# An antibody Fv against a melon transposase-associated domain

The surface covered by this Fv was mostly helical, mixing leucines with charged side chains, and had a short loop at one edge. It belongs to a transposase-associated domain-containing protein from Cucumis melo.

Target sequence: MDKGWMKLRNKLSLEYRHGVTQFLEFAKFHVDAYGRLRCPCKRCLNLNWSSLEGMERHLLTIGISPYYTEWVYHGESLSYRGT

Starting Fv: VH: DVQLQESGPSLVKPSQTLSLTCSVTGDSITIHLWSWIRKFPGNRLEYMGYVGPFGFADYNPSLKSRISITRDTSKNQYYLDLNSVTTEDTATYYCANEMGEYWGQGTLVTVSA VL: DIVLTQSPATLSVTPGNSVSLSCRASQSISNYLHWYQQKSHESPRLLIKFANQLQSGIPSRFSGSGSGTDFTLSINSVETEDFGMYFCQQVYSLPYTFGGGTKLEIK

Predicted starting complex, target first:
Amino acid sequence: MDKGWMKLRNKLSLEYRHGVTQFLEFAKFHVDAYGRLRCPCKRCLNLNWSSLEGMERHLLTIGISPYYTEWVYHGESLSYRGT
Amino acid sequence: DVQLQESGPSLVKPSQTLSLTCSVTGDSITIHLWSWIRKFPGNRLEYMGYVGPFGFADYNPSLKSRISITRDTSKNQYYLDLNSVTTEDTATYYCANEMGEYWGQGTLVTVSA
Amino acid sequence: DIVLTQSPATLSVTPGNSVSLSCRASQSISNYLHWYQQKSHESPRLLIKFANQLQSGIPSRFSGSGSGTDFTLSINSVETEDFGMYFCQQVYSLPYTFGGGTKLEIK
């Protein structure tokens, strides 16, 4: 999955906003039993839990952490060489 | 295949609220940003705004005081409400996804006394 | 708002010839430009995204180039089905504004 959008400074660009939408589409199937998931925004850093609505708002206003390159908390398997 | 269809009144009186529905089939509305765009007489296109899959919305600043874009995931629909319309709001209204890959057929809305 | 100026306003061409349509932005928009075709009584059809990426299902005679402020849509060997309006859209910053359009018509 292309993750280059995570480094974009311009959060108003379609590329960033499309990237956030693709992330949300990927992550929405991996909520916990209470409908919550870790928020990977620059403020929460996967330590705070939120609804999908709260995470959407944070990713579009605060921005995603550019260092969260393996989405292991949101359904991505750990990478090995050649994956 | 993803399909979008606009619905709503074709005639609205000045000062009233224009309300349109976009019905989406073939995919869930939780996977895109969903836009409203309008085309005025004379072929000018205007981007009005969008709503995200979970309810966050952003609008064209020129419309910000009178526009609302919302969604209902249980009906797989999203909506446009444009308050206090004038004859200058007469246009063909389109719903579309953020990348412009899918467009509705468009609906002409005439604002007239 | 970012203004997109399209030229020419009307372009007459004989089928089989090639054409180029111009879109100029009022500020740099990197490669964040989409191209659409709209025929009479139809919805816009996405041709090119991000300046030069051909959309799936669009004939390879369409191509896009440019970055920054100057962008070009090229159509090699225009076919009769290609006549209609062409619009550019910047997707660099909200609101994602459109150009005024170029009408491509038969000569």

All structures and binding outcomes here were computed, not measured. Binder residues are marked VH or VL and numbered sequentially along each chain; unmarked residues are the target's. The starting Fv was the first lead.

## Round 1: VL Ser93 to Thr, VL Tyr96 to Phe

Carrying VL Ser93 to Thr and VL Tyr96 to Phe, the Fv was predicted to bind more weakly than the current lead. VL Ser93 had grazed Leu12, while VL Tyr96 had packed on Leu14 and hydrogen-bonded to the backbone of Leu12 and Leu14. Phenylalanine lacks the hydroxyl, but the variant had no reliable pose, and neither mutation could be singled out.

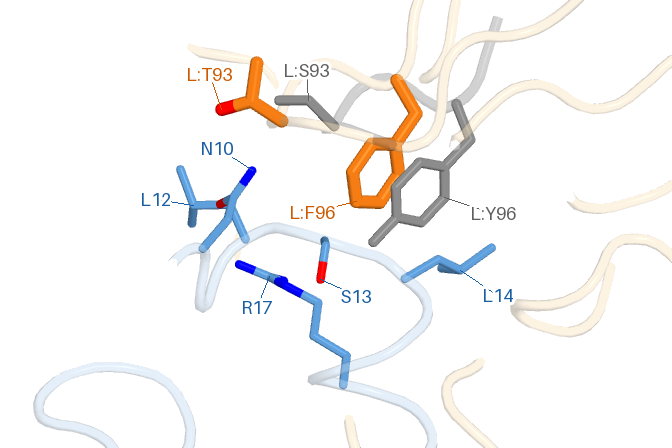
VL Tyr96 to Phe and VL Ser93 to Thr near Leu12 and Leu14, with old side chains gray, new ones orange and target residues blue. Each close-up shows one of several predicted models, with close polar atoms joined by dashes; some don't hold up in repeat predictions, and the text doesn't count them.

## Round 2: VH Gly52 to Thr

The computed binding call for VH Gly52 to Thr was a large loss. The glycine, in CDR-H2, had only brushed Glu56, and the mutant could not be placed with confidence. I suspect a branched side chain crowded the spot where this loop lay against the helix.

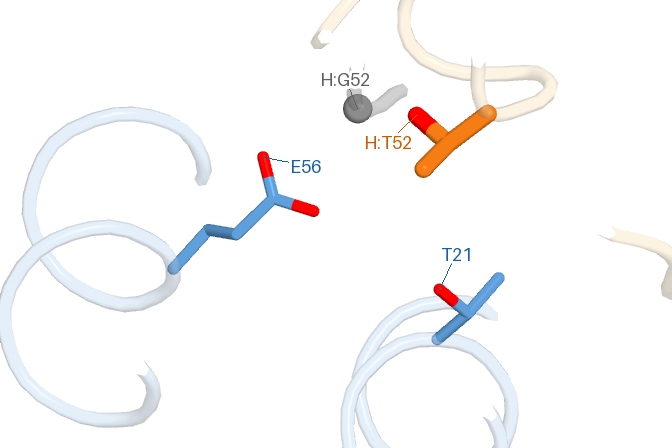
VH Gly52 to Thr, with Thr21 and Glu56.

## Round 3: VH His32 to Thr, VH Phe54 to Leu, VL Tyr92 to Trp

Together, VH His32 to Thr, VH Phe54 to Leu and VL Tyr92 to Trp greatly hindered predicted binding. VH His32 had skimmed Thr21, and VL Tyr92 had made a backbone hydrogen bond with Asn10. VH Phe54 had packed against Leu24, Lys28, Leu52, Glu53 and Glu56, a broad patch that leucine might cover poorly. With three mutations and no dependable pose, that remained a guess.

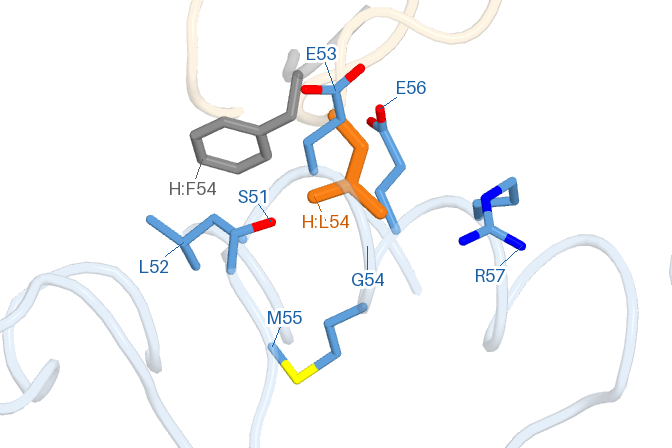
VH Phe54 to Leu laid onto the earlier pose, near Leu52, Glu53 and Glu56.

## Round 4: VL Tyr32 to Met, VL Ser93 to Asn

I'd call VL Tyr32 to Met with VL Ser93 to Asn a predicted loser. VL Tyr32 had rested on Ser13 and Glu15 and hydrogen-bonded to the latter, while VL Ser93 was marginal. The model settled on no convincing pose, leaving the cause open.

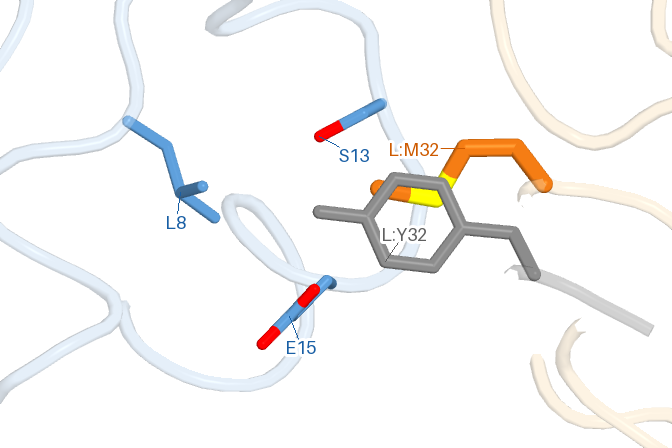
VL Tyr32 to Met beside Ser13 and Glu15.

## Round 5: VH Pro53 to Thr

With VH Pro53 to Thr, the Fv was expected to be a weaker binder. The proline had packed on Thr21 and Glu56; threonine's placement was uncertain. Proline restricts the backbone, so it may have held CDR-H2 in shape for its hydrogen bonds to Glu56.

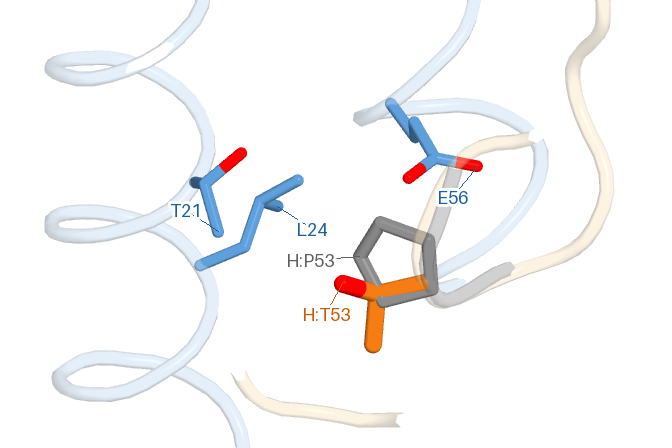
VH Pro53 to Thr among Thr21, Leu24 and Glu56.

## Round 6: VH Gly52 to Arg, VL Leu94 to Phe

For VH Gly52 to Arg with VL Leu94 to Phe, the prediction was a large loss. The original residues had made only glancing contact, with Glu56 and Leu12 respectively, and no trustworthy pose emerged. Arginine might pair with Glu56 in principle, but crowding would fit round 2, although the VL mutation could also have contributed.

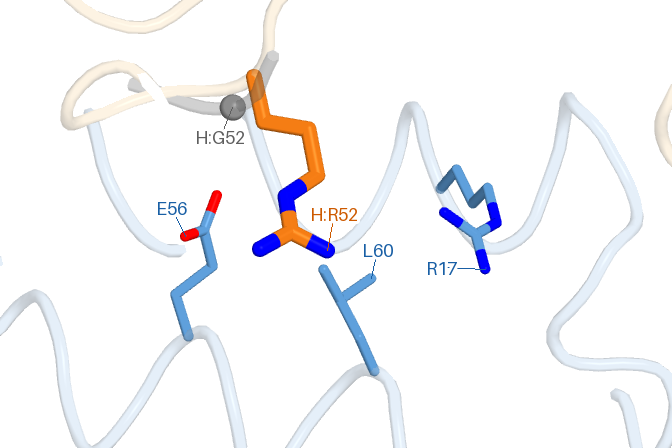
VH Gly52 to Arg near Arg17, Glu56 and Leu60.

## Round 7: VH Met99 to Ser, VL Tyr32 to Arg, VL Val91 to Met

Combining VH Met99 to Ser, VL Tyr32 to Arg and VL Val91 to Met severely hindered modelled binding. VH Met99 and VL Val91 had both packed on Leu14, the former also on His18, and VL Tyr32 had bonded to Glu15. Shrinking one neighbor of Leu14 while lengthening another perhaps spoiled its hydrophobic enclosure, though there was no firm pose to check.

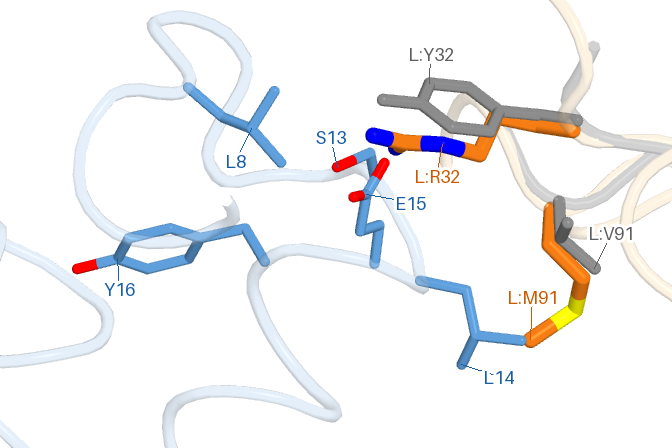
VL Tyr32 to Arg and VL Val91 to Met laid onto the earlier pose, near Ser13, Leu14 and Glu15.

## Round 8: VH Gly52 to Lys, VH Phe54 to Ile, VL Ser93 to Tyr

I'd rate VH Gly52 to Lys, VH Phe54 to Ile and VL Ser93 to Tyr a heavy loser in the predictions. This variant also lacked a credible pose. It put a long side chain beside Glu56 and removed the broadly packed VH Phe54 ring, either of which might have sufficed. The starting Fv remained the current lead.

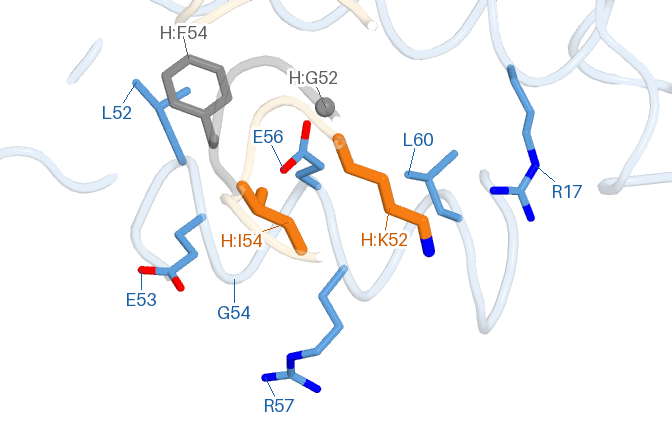
VH Phe54 to Ile and VH Gly52 to Lys laid onto the earlier pose, near Leu52, Glu56 and Leu60.

## Round 9: VH Leu33 to Phe, VH Gly52 to Ala

Carrying VH Leu33 to Phe and VH Gly52 to Ala, the Fv was predicted to bind more strongly, and it became the current lead. VH Phe33 kept the leucine's packing on Arg17 and also reached Leu60. VH Ala52 packed on Glu56, suggesting room for a methyl group where larger residues had fared badly. Elsewhere, VL Tyr92 gained packing on Asn10 and VL Tyr96 on Arg17, while VH Phe54 lost Glu53. Snugger filling seems likely, but the credit could not be divided.

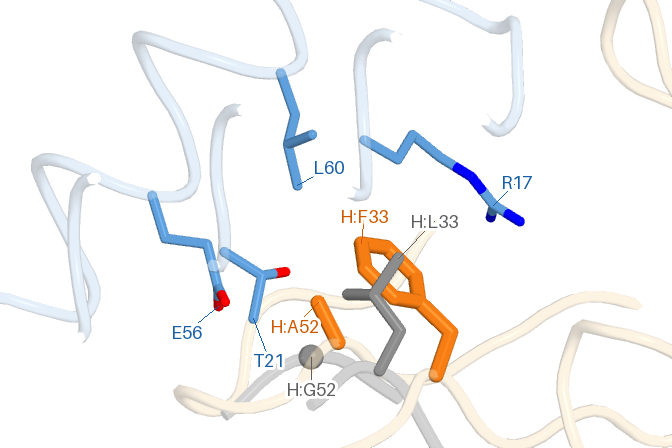
VH Leu33 to Phe and VH Gly52 to Ala, with Arg17, Glu56 and Leu60.

## Round 10: VH His32 to Gly, VL Leu94 to Asp, VL Tyr96 to Phe

The computed call for VH His32 to Gly, VL Leu94 to Asp and VL Tyr96 to Phe was a gain, and all three were carried forward. Where the leucine had grazed Leu12, VL Asp94 packed on it, formed a backbone-to-backbone hydrogen bond with it and made a salt bridge to Arg17. VL Phe96 gave up the tyrosine's bond to Leu12 but packed on Ser13, Leu14 and Arg17. VH Gly32 merely brushed Thr21.

The new charge pair is an appealing explanation, though it was never isolated. VL Tyr96 to Phe had also appeared in round 1, so its effect may depend on its company.

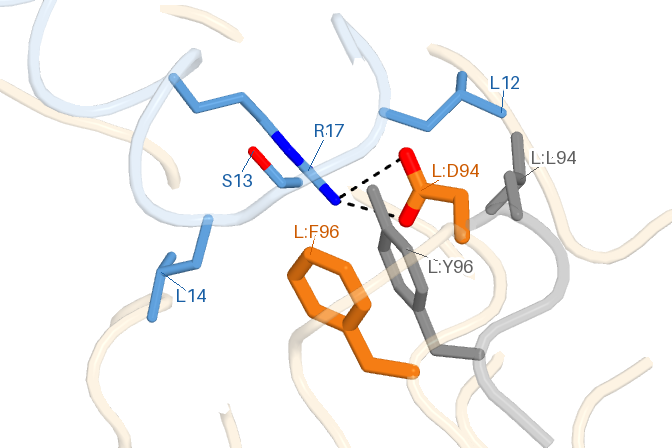
VL Tyr96 to Phe and VL Leu94 to Asp beside Leu12, Ser13, Leu14 and Arg17.

## Round 11: VH Ile29 to Ser

For this Fv, VH Ile29 to Ser helped predicted binding and was kept. The isoleucine had made no consistent contact, and serine only skimmed Glu25. VH Ile31 gained packing on Leu24, while VH Glu98 lost a salt bridge to Arg17. CDR-H1 may have resettled, but the contacts did not clearly explain the gain.

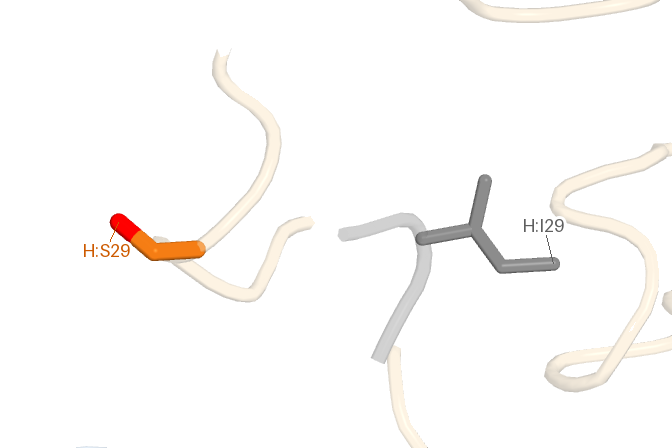
VH Ile29 to Ser, with the old binder laid onto the new pose and no target residue close enough to draw.

## Round 12: VH Thr30 to Lys

I'd call VH Thr30 to Lys about neutral for predicted binding, and it was not kept. Both residues just grazed Glu25. No salt bridge formed, perhaps because a flexible lysine at the rim stays solvated.

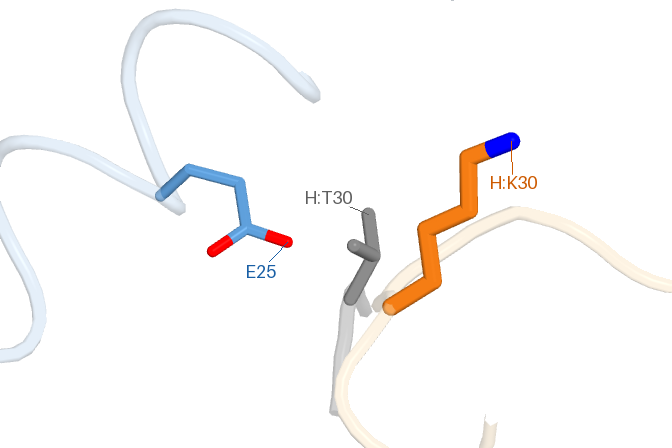
VH Thr30 to Lys near Glu25.

## Round 13: VL Asn31 to Ser, VL Tyr32 to Asp

With VL Asn31 to Ser and VL Tyr32 to Asp, the Fv was expected to be a stronger binder, and it became the current lead. Neither residue at VL position 31 touched the target consistently. VL Asp32 lost the tyrosine's packing and hydrogen bond with Glu15 and put a negative charge near that acid. The contacts did not account for this result, though evidently the tyrosine was dispensable here.

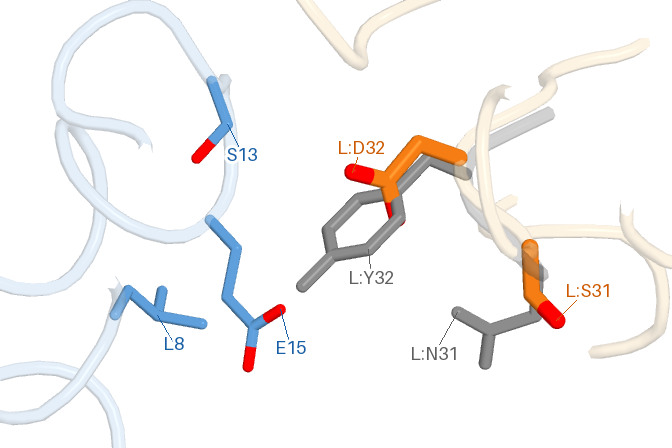
VL Tyr32 to Asp and VL Asn31 to Ser, with Ser13 and Glu15.

## Round 14: VH Ile31 to Pro, VL Tyr92 to Lys

The modelled call for VH Ile31 to Pro with VL Tyr92 to Lys was a loss. VH Ile31 had packed on Glu25 and Lys28, whereas proline held no lasting contact. VL Lys92 preserved the backbone hydrogen bond with Asn10, so I lean toward the lost packing as the cause.

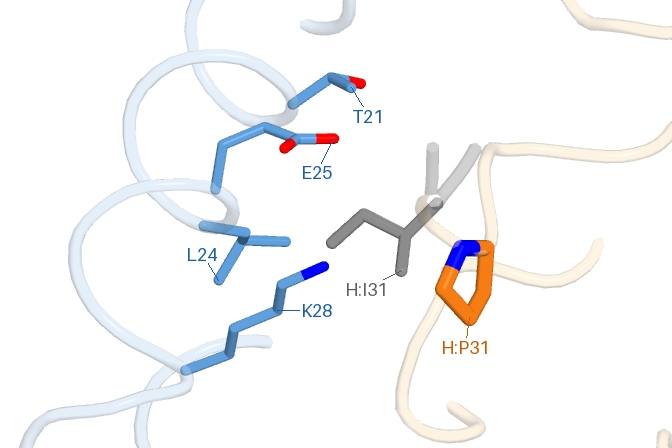
VH Ile31 to Pro near Leu24, Glu25 and Lys28.

## Round 15: VH Glu98 to Lys

VH Glu98 to Lys sharply hindered predicted binding. The glutamate had packed on Leu14 and hydrogen-bonded to His18. Lysine kept Leu14 but lost that bond and pressed against the positively charged Arg17. VH Tyr47 also lost its hydrogen bond to Arg17, so repulsion plausibly unsettled the center of the interface.

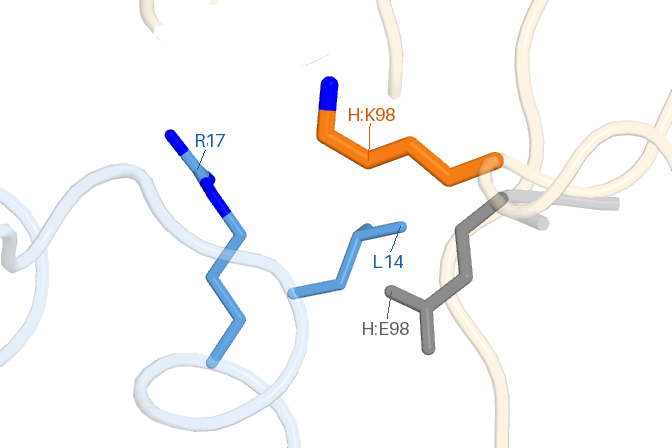
VH Glu98 to Lys beside Leu14 and Arg17, with the old binder laid onto the new pose.

## What this target wants

The best design came from round 13, with a confidently modelled interface and far better predicted binding than the start. It had acquired VH Ser29, Gly32, Phe33 and Ala52, and VL Ser31, Asp32, Asp94 and Phe96.

Final Fv: VH: DVQLQESGPSLVKPSQTLSLTCSVTGDSSTIGFWSWIRKFPGNRLEYMGYVAPFGFADYNPSLKSRISITRDTSKNQYYLDLNSVTTEDTATYYCANEMGEYWGQGTLVTVSA VL: DIVLTQSPATLSVTPGNSVSLSCRASQSISSDLHWYQQKSHESPRLLIKFANQLQSGIPSRFSGSGSGTDFTLSINSVETEDFGMYFCQQVYSDPFTFGGGTKLEIK

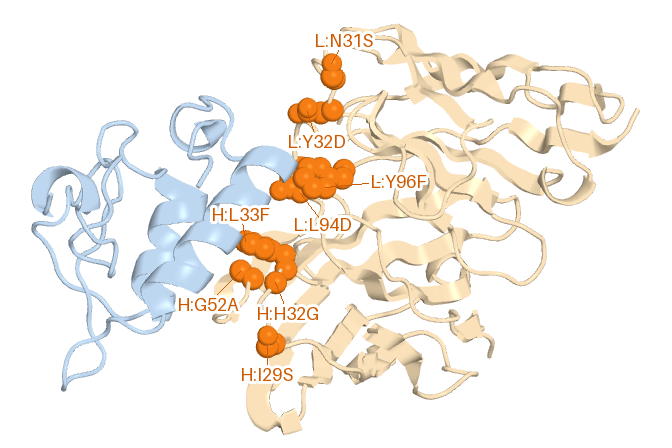
The final complex, with the target pale blue, the binder pale orange and side chains differing from the start as orange spheres.

The predictions favored surrounding Arg17 with aromatics (VH Phe33, Tyr47 and Tyr50, and VL Phe96) and pairing it with an acid, VL Asp94. They favored hydrophobic cover for Leu14, including VH Met99 and VL Val91, with VH Glu98 bonding to His18. Against Glu56, they preferred a small residue at VH 52, proline at VH 53 and the backbone hydrogen bonds of VH 54 to 56. VH Phe54 and VH Phe56 covered the flanking leucines, and VH Ile31 packed at the rim.

The main predicted liabilities were anything larger than alanine tried at VH 52 and a positive charge at VH 98. Replacing VH Pro53 also cost predicted binding, and so, on less direct evidence, did giving up the VH Phe54 ring.